The binder covered a largely nonpolar patch of beta strands on the target, together with a helix near the N-terminus and the C-terminal tail. The target was the cytotoxic translational repressor of a toxin-antitoxin stability system from Alphaproteobacteria, and the binder was a helical minibinder of 70 residues that met it with helices 2 and 3.

Target sequence: MTGTSRFTVSYPAAAQFASLPSAEKSALERLFASDEIDRPTTTKPTGDGRFVSRLGGKRVLWRRESRDGRPEILSIVDHSFVQA

Starting binder: MSKKILKVIDRLLKKYAKKYGFSKKEKRLFRIFFKDVVEVFGGSAKKVKKNGKRLARLFLGYLKILRANQ

Folding the sequences together gives this model.
């Protein structure tokens, strides 16, 4: 399953999502389709109604839409770009 | 977000916006991208300066995709 049925992608994140390999796009769909997204080892709140979730070597910033609670992806960031 | 970090982001934005002709929307996207990186991984002004060129080049790659899809 490769669609966006489990989440929407915000315009700022569109290119980040399009750049993901197919395996990672599938992993992202599975993440939001399962209970894994709700696990504290996977997802942490940022304090502003936003959440950061682990997806392998990447982090996904997302929120729930106020109207329907559907996840909206705000950013996808490769961990390698921010190692100190 | 500290004022020091915001100043570094704005300095980078000014440089790249001039060089690549960013629209108003593209300037806003640049700011969002850098702020999200800081939010996701944490950061300091030093880290943003250190990684600023690499992150800006990554943003330019995303911008190319966004421009092609218009």
């Amino acid at each position: 399953m490769t669609g966006t049925s489990r989440f929407t992608v915000s315009y700022p994140a569109a290119a980040q999502f399009a750049s993901l390999p197919s395996a990672e796009k599938s992993a992202l769909e599975r993440l939001f389709a399962s209970d894994e997204i709700d696990r504290p080892t996977t997802t942490k709140p940022t304090g502003d109604g936003r959440f950061v979730s682990r997806l392998g070597g990447k982090r996904v910033l997302w929120r729930r839409e106020s109207r329907d609670g559907r996840p909206e992806i705000l950013s996808i960031v490769d961990h390698s770009f921010v190692q100190a | 977000m500290s004022k020091k970090i915001l100043k570094v982001i704005d300095r980078l934005l000014k440089k790249y916006a001039k060089k690549y002709g960013f629209s108003k929307k593209e300037k806003r996207l640049f700011r969002i991208f850098f702020k999200d990186v800081v939010e996701v991984f944490g950061g300091s002004a030093k880290k943003v300066k250190k990684n600023g060129k690499r992150l800006a080049r990554l943003f330019l790659g995303y911008l190319k995709i966004l421009r092609a899809n218009q």

All structures and binding effects described here were computed, and none was measured. Each design was made by mutating the reference, the best binder up to that point, and mutations were kept only when they improved on it.

K24D reversed the charge of a binder residue in helix 2 that had no lasting contact with the target. Versus the reference, it was predicted to bind about equally well. The aspartate found no partner either, which probably explained the indifference.

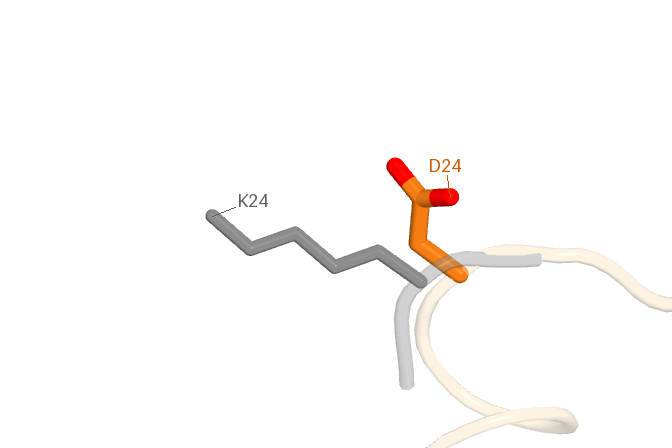
K24D, with the old side chain in gray and the new in orange; target residues, blue in other close-ups, were too distant to draw. In every panel, a dashed line is a polar contact in that particular model; the description keeps to bonds found in a majority of the models.

D36N replaced a helix 2 aspartate that lay against target L61 and S75. Swapped into the reference, it greatly boosted predicted binding and was kept. The asparagine held both contacts and added a hydrogen bond to the backbone of target L74. A neutral hydrogen-bond donor may have suited this spot better than a second acid close to binder E39.

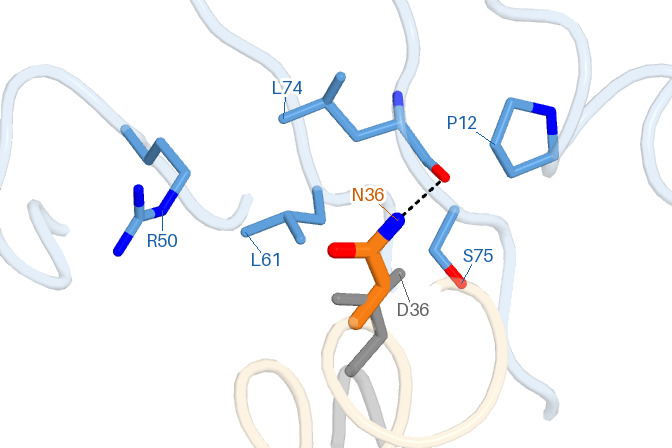
D36N among target R50, L61, L74 and S75.

L29F enlarged a leucine that rested on target Y11 and P12. Carrying it, the binder was predicted to bind worse than the reference. Phenylalanine touched the same residues, so the contacts did not explain the loss.

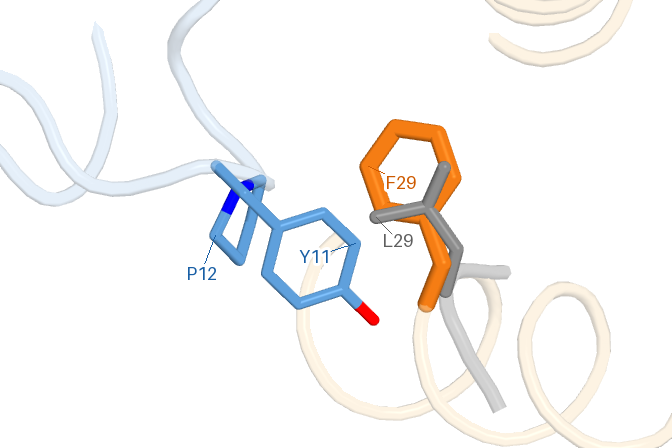
L29F beside target Y11 and P12.

E39T shortened a glutamate that formed a salt bridge with target R50, hydrogen-bonded to target T46 and touched target L61. Adding it made modelled binding tighter, and this design became the reference. Threonine stayed against target T46 and hydrogen-bonded to target R50, suggesting that a compact polar group served here without a charge.

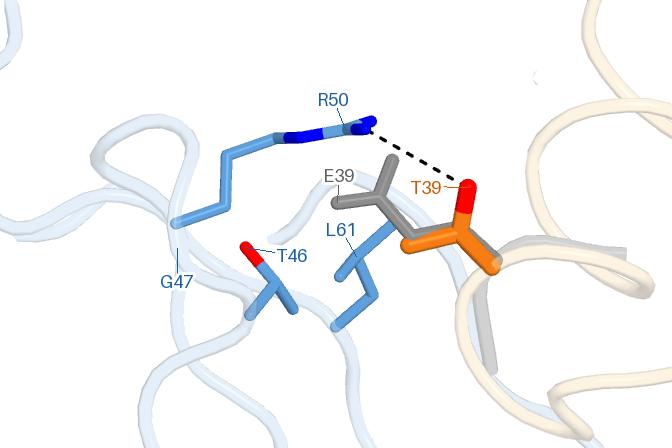
E39T with target T46, R50 and L61.

N36M and Y62Q came together. Binder N36 by then hydrogen-bonded to target R50 as well as the L74 backbone, while binder Y62, in helix 3, lay on target A15 and Q16. The pair's predicted affinity trailed that of the reference by a wide margin. The binder could not be placed reliably on the target, so there were no new contacts to read, and neither mutation could be singled out.

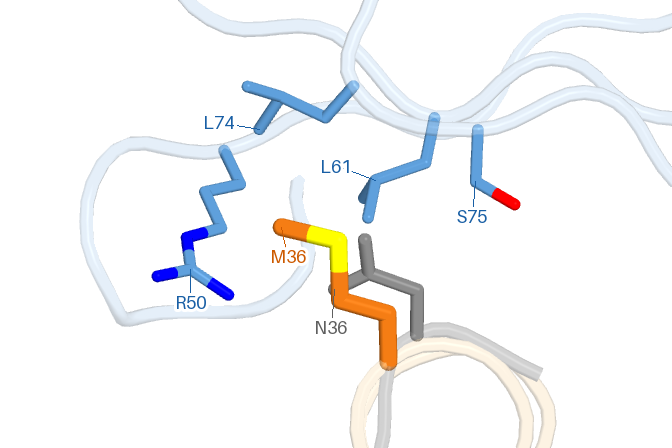
N36M near target R50, L61, L74 and S75.

N36L changed only that hydrogen-bonding asparagine. The binder bearing it greatly underperformed the reference in the predictions, and its bound position was uncertain. Leucine is similar in size, but its side chain cannot form hydrogen bonds, so the site probably needed polarity.

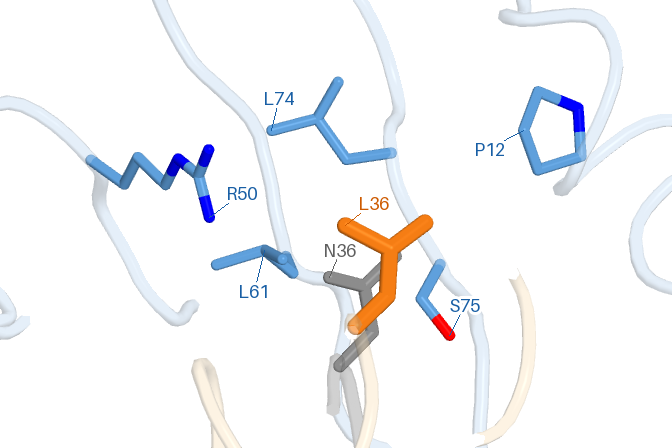
N36L near target R50, L61, L74 and S75.

F41I removed a helix 2 ring that touched target V82. Versus the reference, this design was predicted to bind worse. Isoleucine reached target F81 and V82, and binder K47 and R54 gained hydrogen bonds to the target's tail, but binder N36 lost contact with target S75. The branched side chain may have shifted how the helix sat.

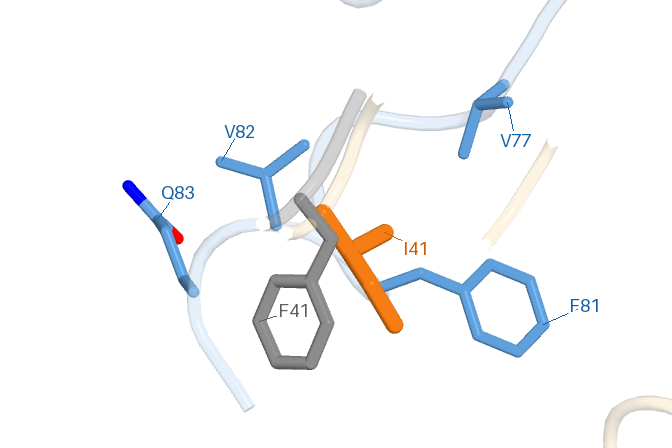
F41I with target V77, F81, V82 and Q83.

R54E reversed the charge of a helix 3 arginine that only grazed target F81. Placed in the reference, it impaired computed binding. The glutamate settled against that ring, so lost packing was no explanation; a negative charge may have been unwelcome so near the target's C-terminus.

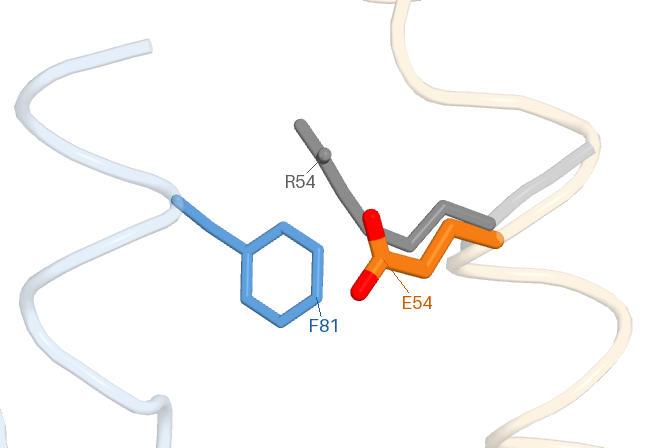
R54E beside target F81.

L55K put a charge in place of a helix 3 leucine that lay against target F81. Carrying it, the binder was expected to bind far worse than the reference. Lysine hardly reached the ring, which suggested that a well-fitted nonpolar contact had been lost.

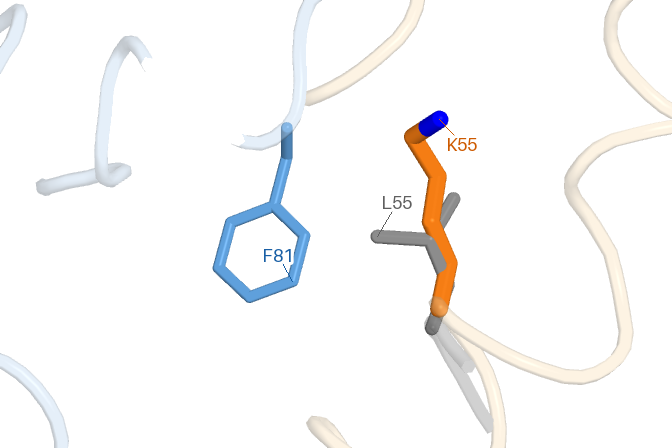
L55K beside target F81.

I32L and L55Y altered residues that touched target P12 and F81, respectively. Adding both made predicted binding much weaker. Binder L32 still met the proline, but Y55 only brushed the ring, and binder N36 lost its hydrogen bond to target L74. A poor fit of the bulkier tyrosine was plausible, though the two mutations were not separated.

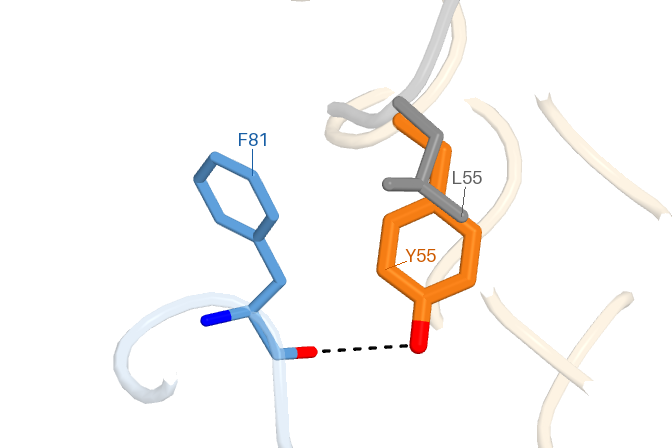
L55Y beside target F81.

F33V shrank a helix 2 phenylalanine in marginal contact with target Q16. The computed affinity fell far below that of the reference. Valine touched target P12, while binder K25, N36 and V40 lost contact with target Y11, S75 and V52, respectively. The large ring had probably helped hold the helix in position.

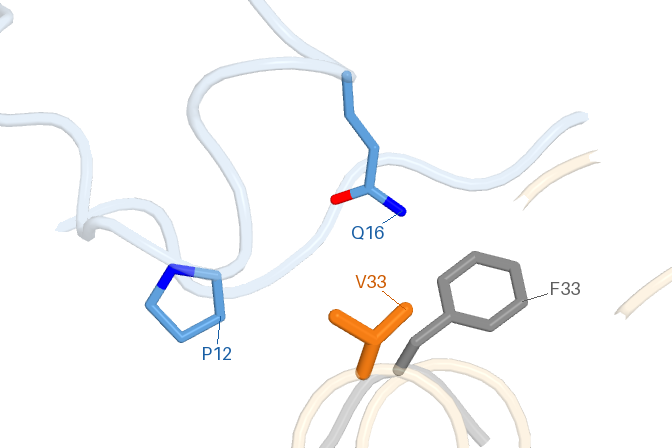
F33V with target P12 and Q16.

V40A and K47A trimmed a valine nestled among target V52, R59, L61 and V77 and a helix 3 lysine that skimmed target Q83. The binder bearing both was predicted to underperform the reference by far. Binder A40 retained only target V77, and A47 had no lasting partner. Lost packing on the strands was the likelier cause, although neither mutation was tried alone.

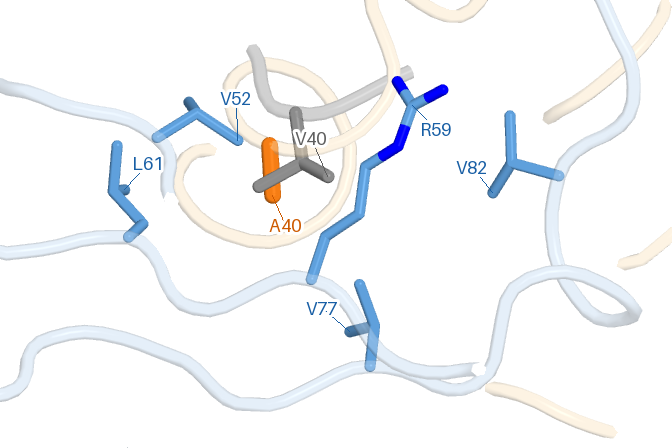
V40A among target V52, R59, L61 and V77.

G43L and L58K changed a loop glycine and a helix 3 leucine, neither in regular contact with the target. Versus the reference, the pair was predicted to bind better, and both were kept. Binder L43 lay on target V82, while binder K58 hydrogen-bonded to target S80 and ran along target F81. Binder F33 and Y62 also met that ring. Fuller enclosure of the tail probably helped, with each mutation's share unknown.

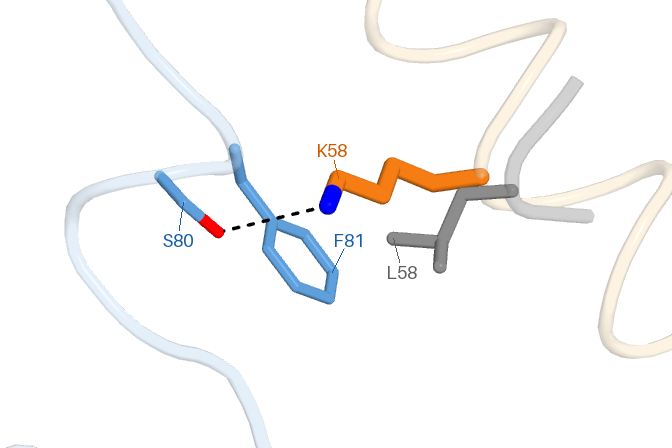
L58K with target S80 and F81.

R54Q neutralized an arginine that now hydrogen-bonded to the backbone of target S80 and touched target F81 and Q83. Swapped into the reference, it left predicted binding essentially unaltered. Glutamine bonded to the backbone of target S80 and F81, so a neutral donor seemed sufficient.

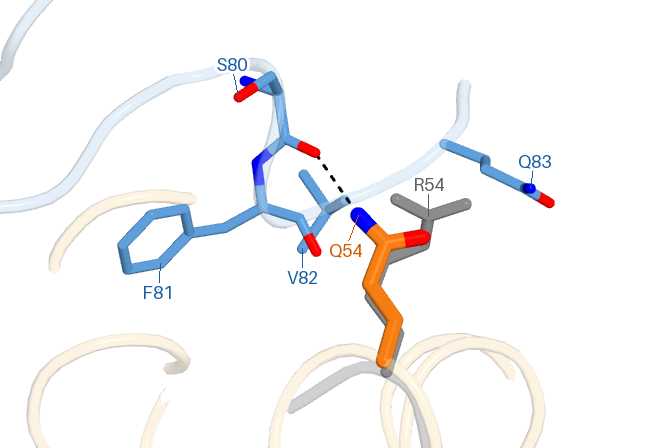
R54Q with target S80, F81, V82 and Q83.

K47Q replaced a lysine at the fringe of target Q83 and A84. Carrying it, the binder was modelled to bind much like the reference. Glutamine made no stable contact, suggesting that the lysine had contributed little.

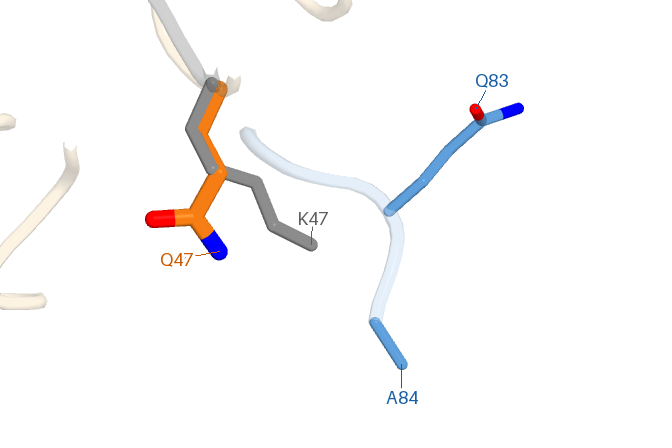
K47Q near target Q83 and A84.

G21D put an acid at a binder loop position with no persistent target contact. Adding it made no appreciable difference to predicted binding, presumably because the aspartate also stayed clear of the interface.

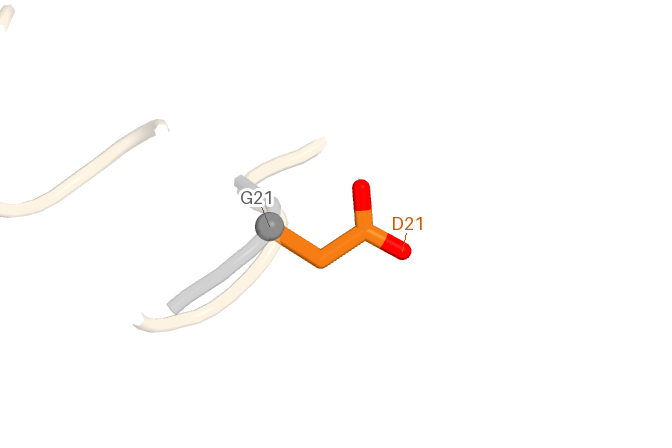
G21D, with no target residue near enough to draw.

K25D and N36D replaced a lysine lying on target Y11 and the asparagine bonded to target R50 and L74. The expected affinity roughly equalled that of the reference. Binder D25 hydrogen-bonded to target Y11, while binder D36 lost the backbone bond but formed a salt bridge with target R50 and a hydrogen bond to target S75. Aspartate may have been more acceptable than at the start because binder E39 no longer competed for that arginine, though K25D could also have compensated.

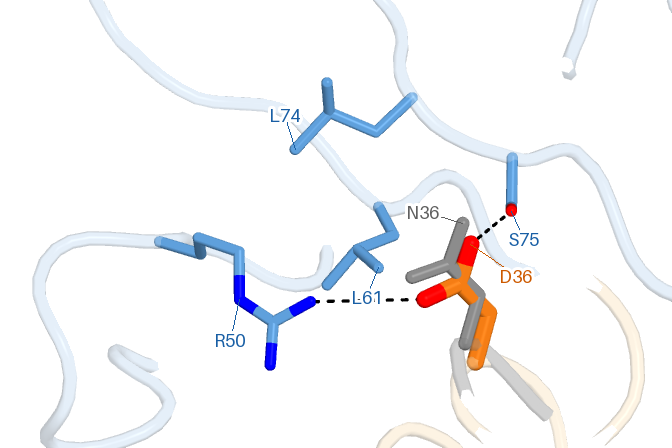
N36D among target R50, L61, L74 and S75.

F33Y added a hydroxyl to a ring that now rested on target F81. The binder bearing it performed about like the reference in the predictions. Tyrosine kept that contact, consistent with a position that accepted either aromatic ring.

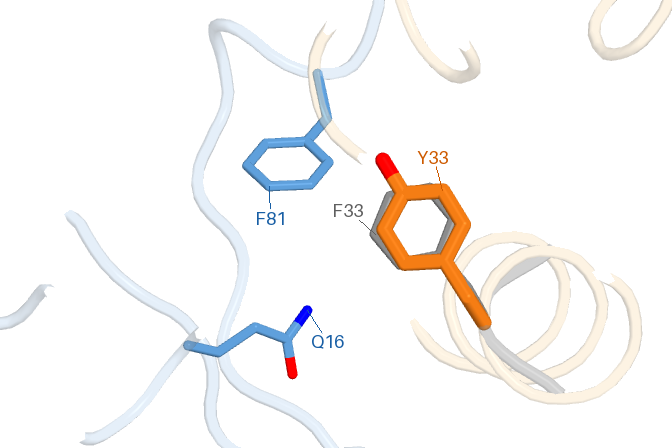
F33Y with target Q16 and F81.

The best design overall carried D36N, E39T, G43L and L58K. It was predicted to bind far better than the start, with a confidently modelled interface.

Final binder: MSKKILKVIDRLLKKYAKKYGFSKKEKRLFRIFFKNVVTVFGLSAKKVKKNGKRLARKFLGYLKILRANQ

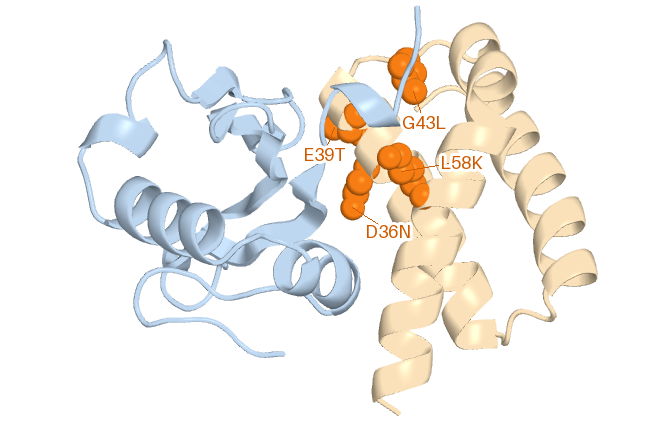
The final complex, with the target in pale blue, the binder in pale orange and side chains that differ from the start as orange spheres.

On the target's strands, the predictions favored a polar side chain at binder position 36, threonine over glutamate at 39, and probably valine's bulk at 40. Asparagine was the best-supported choice at 36, with aspartate matching it only in a design that also had T39 and D25. Around target F81 and V82, they favored leucine at binder position 55, aromatic rings at 33 and 41, arginine or glutamine at 54, and L43 together with K58. Against target Y11 and P12, leucine was preferred at binder position 29.

The predictions argued against a nonpolar residue at binder position 36, phenylalanine at 29, smaller branched residues at 33 or 41, an acid at 54, and lysine or possibly tyrosine at 55. Binder positions 21, 24 and 47 tolerated the single mutations tried.